# Side-chain swaps in a nanobody against a RelE/StbE family toxin

The starting design was a nanobody (VHH) modelled against a largely helical face of a bacterial RelE/StbE family addiction module toxin. All structures and binding effects described here came from prediction, not from experiment.

Target sequence: MIKSFADSETEKIWKGYKSSKLPPEIHKRAFAKLLIINSAEKEDDLRIPPGNKFEHLLGDLKDYYSIRINNQWRIQFKFLNNEAYEVQIVDYH

Starting nanobody: QVQLVESGGGLVQPGRSLRLSCAASGYELKDYSVAWYRQAPGKQRELVASIMRDGSTNYADSVKGRFTISRDNGKNTVYLQMNSLKPEDTAVYYCNVPLPGYWGQGTQVTVSS

Structure prediction before any mutation:
């Protein structure tokens, strides 16, 4: 279950509003990926569907995970005890 | 008290259609995003379709082109039209309103000859 966001634009998408700072073409897919994060009970739930490209990040982000929206955009978050924190849509260009 | 009630499940032959309904009481769906999930025995829960409050929709690849999510605000109901049903679609289907976090009880869909 999502408990917090790292920025207001990601929270707007989750609430069902449009973001002027994120590309309109990713809004519905980003929302669907947030639904997957919100319903996940354990880390392994995030590996499905395989198009999530679920990964545990490295270095300074070692407490964080990501799943893919498309070739350019991912969602980055902490995940602990079926809860997601600091959820953020990020540009991977 | 807020309740989401799914209906329209049943036993059907492959290739047939069903229409699932998610009706809300004590709560108006018109301003909220709604999702359909399904869970087959021994499998994890899978997101099937979603509709955002602005009417934008998204579908899992496994159902794209066969399933349609829609909303009727006059009836306070969200629908999942399921065409060309396959045995792989057999599951309990759940309606969800992610904010503030309501779930229905589920309705069984069985696709079998």
């Amino acid at each position: 279950m999502i408990k917090s966001f790292a920025d207001s634009e990601t929270e707007k998408i989750w609430k069902g509003y449009k973001s002027s700072k994120l590309p309109p073409e990713i809004h519905k897919r980003a929302f669907a990926k947030l639904l997957i994060i919100n319903s996940a009970e354990k880390e392994d739930d995030l590996r499905i569907p395989p198009g999530n490209k679920f990964e545990h990040l490295l270095g300074d982000l070692k407490d964080y995970y990501s799943i893919r929206i498309n070739n350019q955009w991912r969602i980055q978050f902490k995940f602990l005890n079926n809860e997601a924190y600091e959820v953020q849509i990020v540009d991977y260009h | 008290q807020v309740q989401l009630v799914e209906s329209g499940g049943g036993l059907v032959q492959p290739g047939r259609s069903l229409r699932l309904s998610c009706a809300a009481s004590g709560y108006e769906l018109k301003d909220y995003s709604v999702a359909w999930y399904r869970q087959a025995p021994g499998k994890q829960r899978e997101l099937v379709a979603s509709i955002m409050r602005d009417g934008s929709t998204n579908y899992a690849d496994s159902v794209k082109g066969r399933f349609t999510i829609s909303r009727d605000n006059g009836k306070n109901t969200v629908y999942l039209q399921m065409n060309s049903l396959k045995p792989e679609d057999t599951a309990v289907y759940y309606c969800n309103v992610p904010l503030p976090g309501y779930w229905g009880q589920g309705t069984q869909v069985t696709v079998s000859s």

Residues are numbered sequentially along each chain, not by an antibody scheme. The nanobody's CDR1 rested on toxin F31 and L35, CDR2 reached from the G16–K18 loop to the helix bearing K28 and A32, and CDR3 lay against toxin W14, K15 and L35. The framework also took part: Y37 and Q44 hydrogen-bonded to the backbone of toxin L35 and D45, respectively, and L47 leaned on toxin A32, L35 and I36. Each mutant was compared with the baseline, the best design up to that point.

## 1. Positions 50 and 53

Two CDR2 swaps were combined: S to Y at position 50 and R to L at position 53. S50 had touched toxin F31, while R53 lay along toxin G16 and Y17, hydrogen-bonding to the latter. Predicted affinity fell, and the mutant had no reliable pose. Tyrosine may have crowded F31, or the hydrogen bond may have been missed.

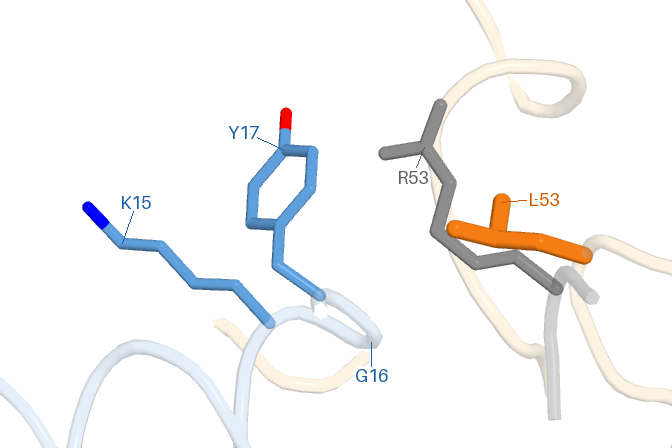
R to L at position 53 beside toxin K15, G16 and Y17, with the old side chain gray, the new one orange and the target blue. Here and below, any dashes link polar atoms that lie close in one sampled model; the discussion ignores those that don't recur across predictions.

## 2. Positions 54 and 99

This mutant paired D to N at position 54, which touched toxin K18, with L to K at position 99, which touched toxin W14 and K15. Predicted binding was sharply reduced, and no dependable pose emerged. Removing a negative charge near one lysine and adding a positive charge near another could both have been unfavorable.

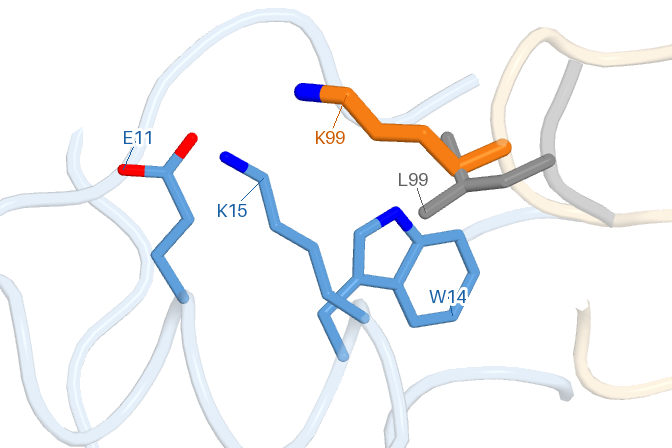
L to K at position 99, with toxin E11, W14 and K15.

## 3. Positions 52 and 99

The swaps were M to W at position 52 and L to E at position 99. M52 had contacted toxin G16, K28 and F31, and L99 toxin W14 and K15. Together they were predicted to be harmless but no real help, so the baseline stayed. W52 reached toxin I13, Y17 and H27 while leaving K28, and E99 hydrogen-bonded to toxin W14. Nanobody R53 lost its hydrogen bond to Y17, so gains and losses may have cancelled.

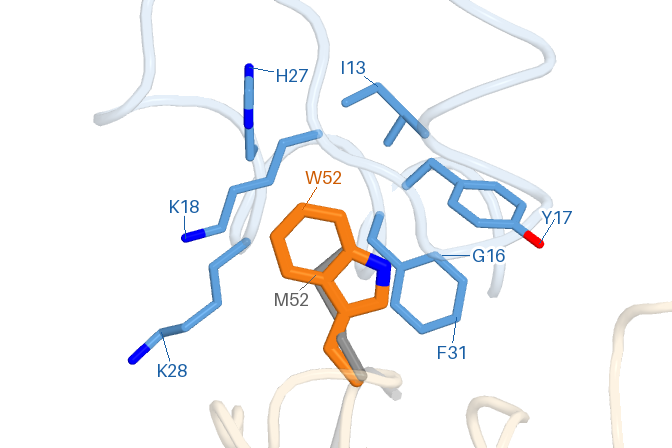
M to W at position 52, with toxin I13, G16, Y17, K18, H27, K28 and F31.

## 4. Position 57

A single swap, T to W at position 57, replaced a CDR2 residue that only grazed toxin K28. It was expected to enhance affinity, and the mutant became the baseline. The tryptophan also just brushed K28, so the contacts did not explain the gain.

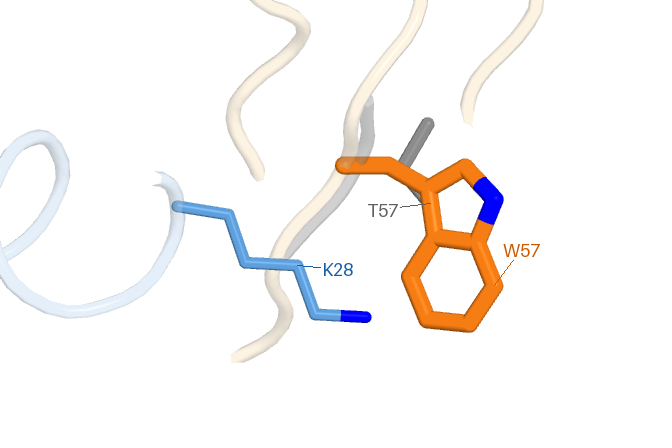
T to W at position 57, near toxin K28.

## 5. Positions 35 and 50

Here A to G at position 35 accompanied S to V at position 50. A35 had rested on toxin L35, and S50 lightly touched toxin F31, A32 and L35. Predicted affinity dropped steeply, leaving the pose uncertain. Glycine may have removed useful nonpolar contact, and branched valine may have fitted poorly against the helix.

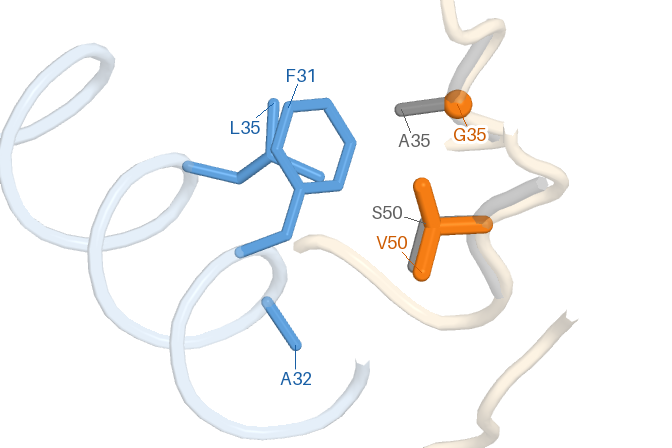
S to V at position 50 and A to G at position 35, laid onto the earlier pose, with toxin F31, A32 and L35.

## 6. Position 35

The swap A to Q at position 35 replaced the methyl group facing toxin L35. It was predicted to destabilize the complex severely, and no trustworthy pose was found. A long polar side chain probably suited neither the space nor the hydrophobic surface there.

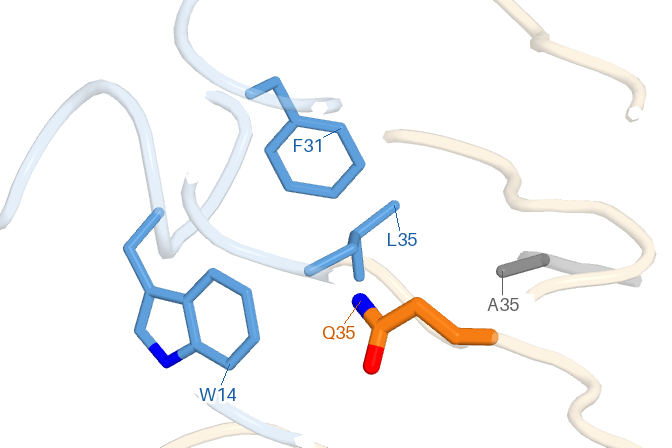
A to Q at position 35, with toxin W14, F31 and L35.

## 7. Positions 33 and 58

This mutant carried S to Y at position 33, which touched toxin F31, and N to S at position 58, which touched toxin A32. The pair was predicted to be very harmful, and the nanobody could not be placed reliably. Tyrosine may have been too large beside F31, although shortening residue 58 could also have contributed.

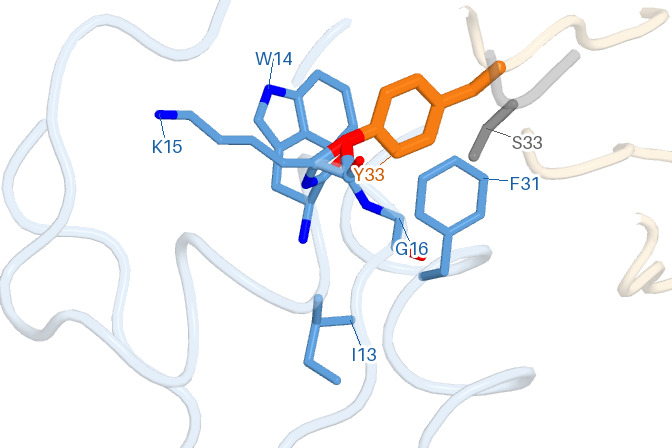
S to Y at position 33, with toxin I13, W14, K15, G16 and F31.

## 8. Positions 59 and 99

The swap Y to L at position 59, which had no stable target contact, came with L to H at position 99, against toxin W14 and K15. Predicted binding improved, and both were carried forward. L59 stayed off the interface, and H99 retained only K15. Elsewhere, nanobody M52 gained contact with toxin H27, D54 with toxin K18, and P98 with toxin F31. A small reseating may have helped, but neither swap could be credited alone.

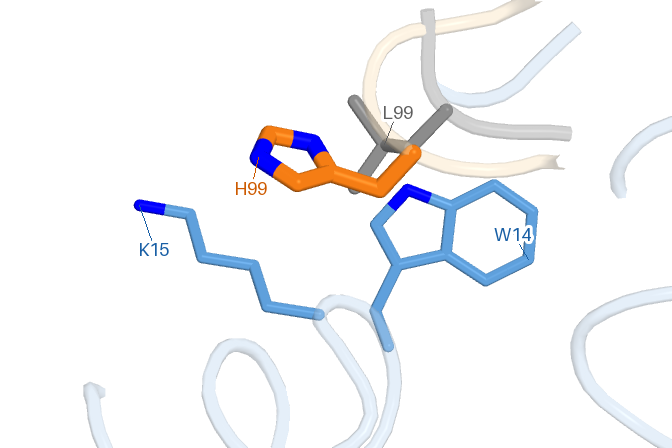
L to H at position 99, with toxin W14 and K15.

## 9. Positions 52 and 99

Aspartate entered twice, through M to D at position 52 and H to D at position 99. M52 had lain against toxin H27, K28 and F31, and H99 against toxin K15. Predicted affinity fell greatly. D99 formed a salt bridge with K15, but D52 made no lasting contact, and nanobody S50, R53 and D54 each lost one. The salt bridge apparently could not offset the loosening of CDR2.

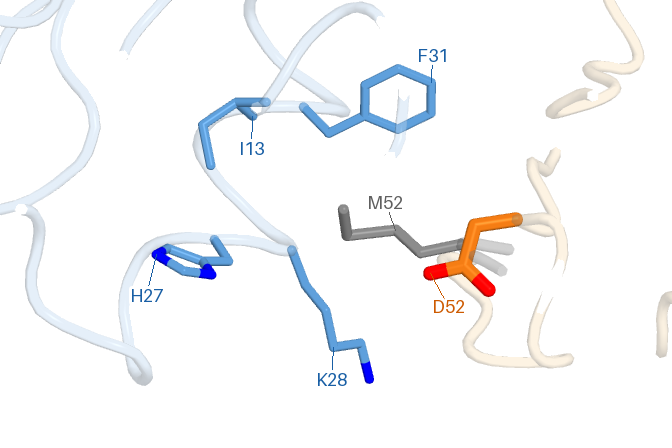
M to D at position 52, with toxin I13, H27, K28 and F31.

## 10. Position 58

The swap N to D at position 58 altered a residue resting on toxin A32. It was predicted to stabilize the complex and joined the baseline. D58 kept that contact and added a salt bridge with toxin R29. Since the two side chains are almost the same shape, the charge was the likely benefit.

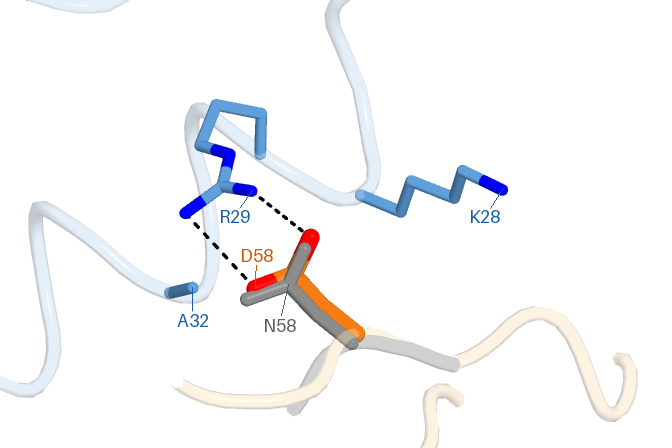
N to D at position 58, with toxin K28, R29 and A32.

## 11. Positions 58 and 98

This mutant combined D to N at position 58 with P to R at position 98. D58 had paired with toxin R29 and touched A32, while P98 nestled among toxin W14, F31 and L35. The swaps were expected to reduce affinity drastically, and the pose was unresolved. Besides giving up the salt bridge, the mutant put a long, charged residue at a hydrophobic site, which probably added to the cost.

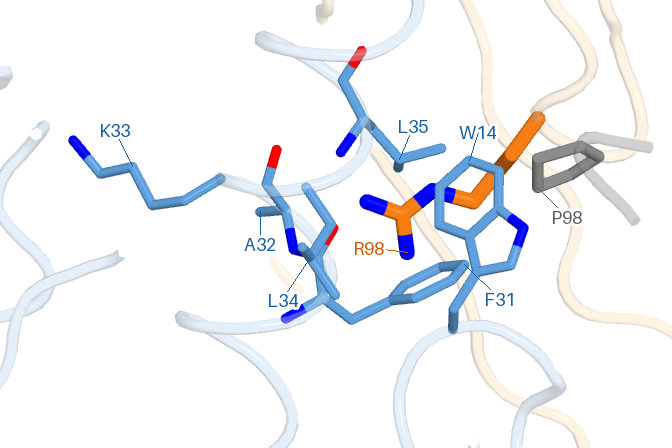
P to R at position 98, laid onto the earlier pose, with toxin W14, F31, A32, K33, L34 and L35.

## 12. Positions 52 and 99

The swaps were M to G at position 52, then touching toxin G16, H27, K28 and F31, and H to V at position 99, then touching toxin W14 and K15. Predicted binding was much reduced, with no credible pose. Glycine presumably emptied the space methionine had filled, though valine's share was unknown.

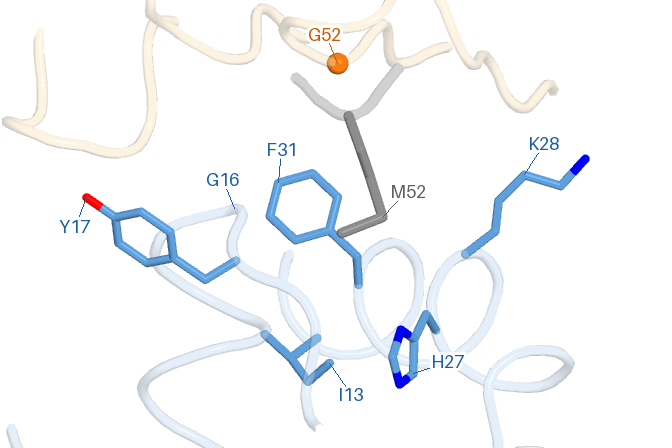
M to G at position 52, with toxin I13, G16, Y17, H27, K28 and F31.

## 13. Positions 54 and 56

In CDR2, D to I at position 54 was joined by S to Y at position 56. D54 had formed a salt bridge with toxin K18, and S56 touched toxin K28. Predicted affinity rose, making this the new baseline. I54 lay against toxin Y17 and K18, and Y56 against toxin H27 and K28. Nanobody M52 traded toxin K28 for I13, while D58 picked up K28. Broader packing seemed to outweigh the lost salt bridge.

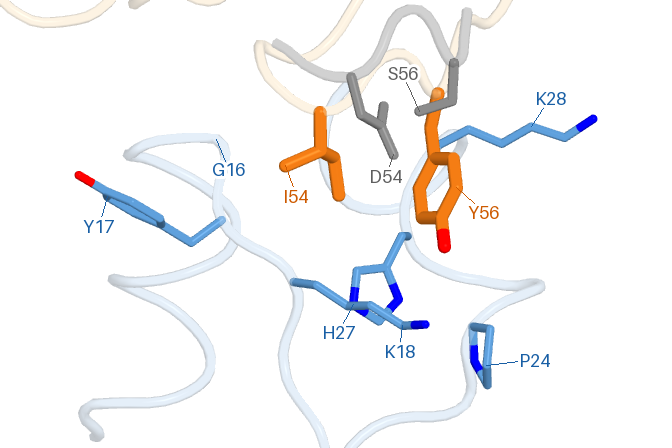
S to Y at position 56 and D to I at position 54, with toxin G16, Y17, K18, P24, H27 and K28.

## 14. Positions 52 and 54

This mutant had M to T at position 52 and I to D at position 54. M52 had spanned toxin I13, G16, H27 and F31, and I54 covered toxin Y17 and K18. The pair was predicted to destabilize the complex strongly. T52 held only F31 and D54 only K18, and even framework Q44 lost its hydrogen bond to toxin D45. The shorter reach at 52 and the more polar residue at 54 probably weakened the packing.

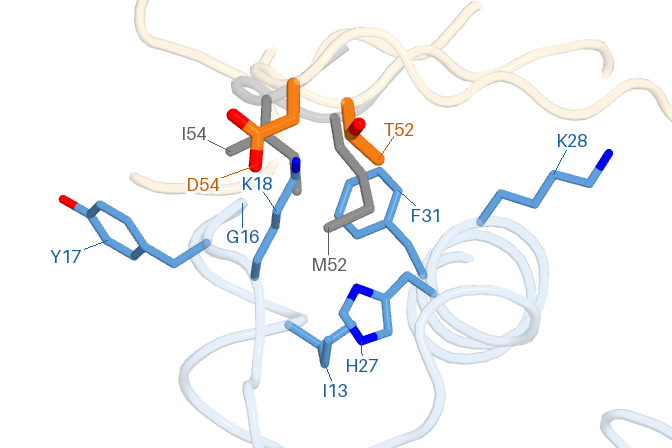
M to T at position 52 and I to D at position 54, with toxin I13, G16, Y17, K18, H27, K28 and F31.

## 15. Positions 53 and 99

The swap R to L at position 53, against toxin G16 and Y17, was paired with H to E at position 99, against toxin W14 and K15. Predicted binding was reduced. L53 kept both contacts, E99 hydrogen-bonded to W14 but packed against neither former partner, and nanobody M52 lost toxin I13. Leucine at 53 had also featured in mutant 1, making it a suspect, but it was never tested alone.

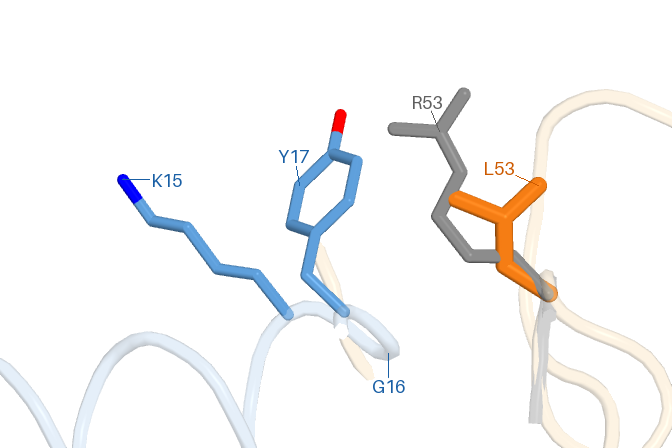
R to L at position 53, with toxin K15, G16 and Y17.

## 16. Positions 33 and 98

This mutant combined S to Q at position 33, which touched toxin F31, with P to F at position 98, which touched toxin W14, F31 and L35. Predicted affinity fell heavily, and no convincing pose remained. Both replacements were larger and may have crowded F31, while losing proline could also have reshaped CDR3.

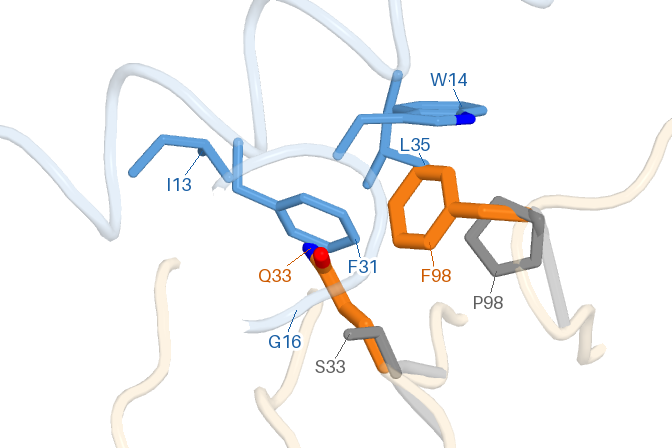
P to F at position 98 and S to Q at position 33, laid onto the earlier pose, with toxin I13, W14, G16, F31 and L35.

## The best design and what the target favors

Mutant 13 was the best overall, with a confidently modelled interface and predicted binding far better than at the start. It carried I54, Y56, W57, D58, L59 and H99.

Final nanobody: QVQLVESGGGLVQPGRSLRLSCAASGYELKDYSVAWYRQAPGKQRELVASIMRIGYWDLADSVKGRFTISRDNGKNTVYLQMNSLKPEDTAVYYCNVPHPGYWGQGTQVTVSS

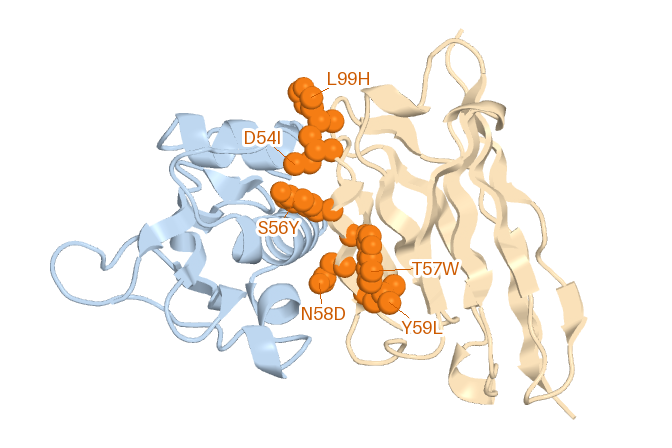
The final complex, with the target pale blue, the nanobody pale orange and the side chains that differ from the start as orange spheres.

The predictions favored compact nanobody residues over the hydrophobic patch of toxin W14, F31 and L35: S33, A35, S50 and P98. Every mutant that enlarged one of them fared worse, although only position 35 was tested alone. Framework Y37, Q44 and L47 extended the interface and were never varied.

In CDR2, the predictions favored a large, mainly nonpolar residue at 52, an acid at 58 facing toxin R29, and the pairing of isoleucine at 54 with tyrosine at 56. Keeping R53 appeared prudent. W57 helped for unclear reasons, as did L59 and H99 together, with H99 lying beside toxin W14 and K15. The changes to avoid, on these predictions, were short side chains at 52, added bulk against toxin F31 and L35, and probably a positive charge beside toxin K15.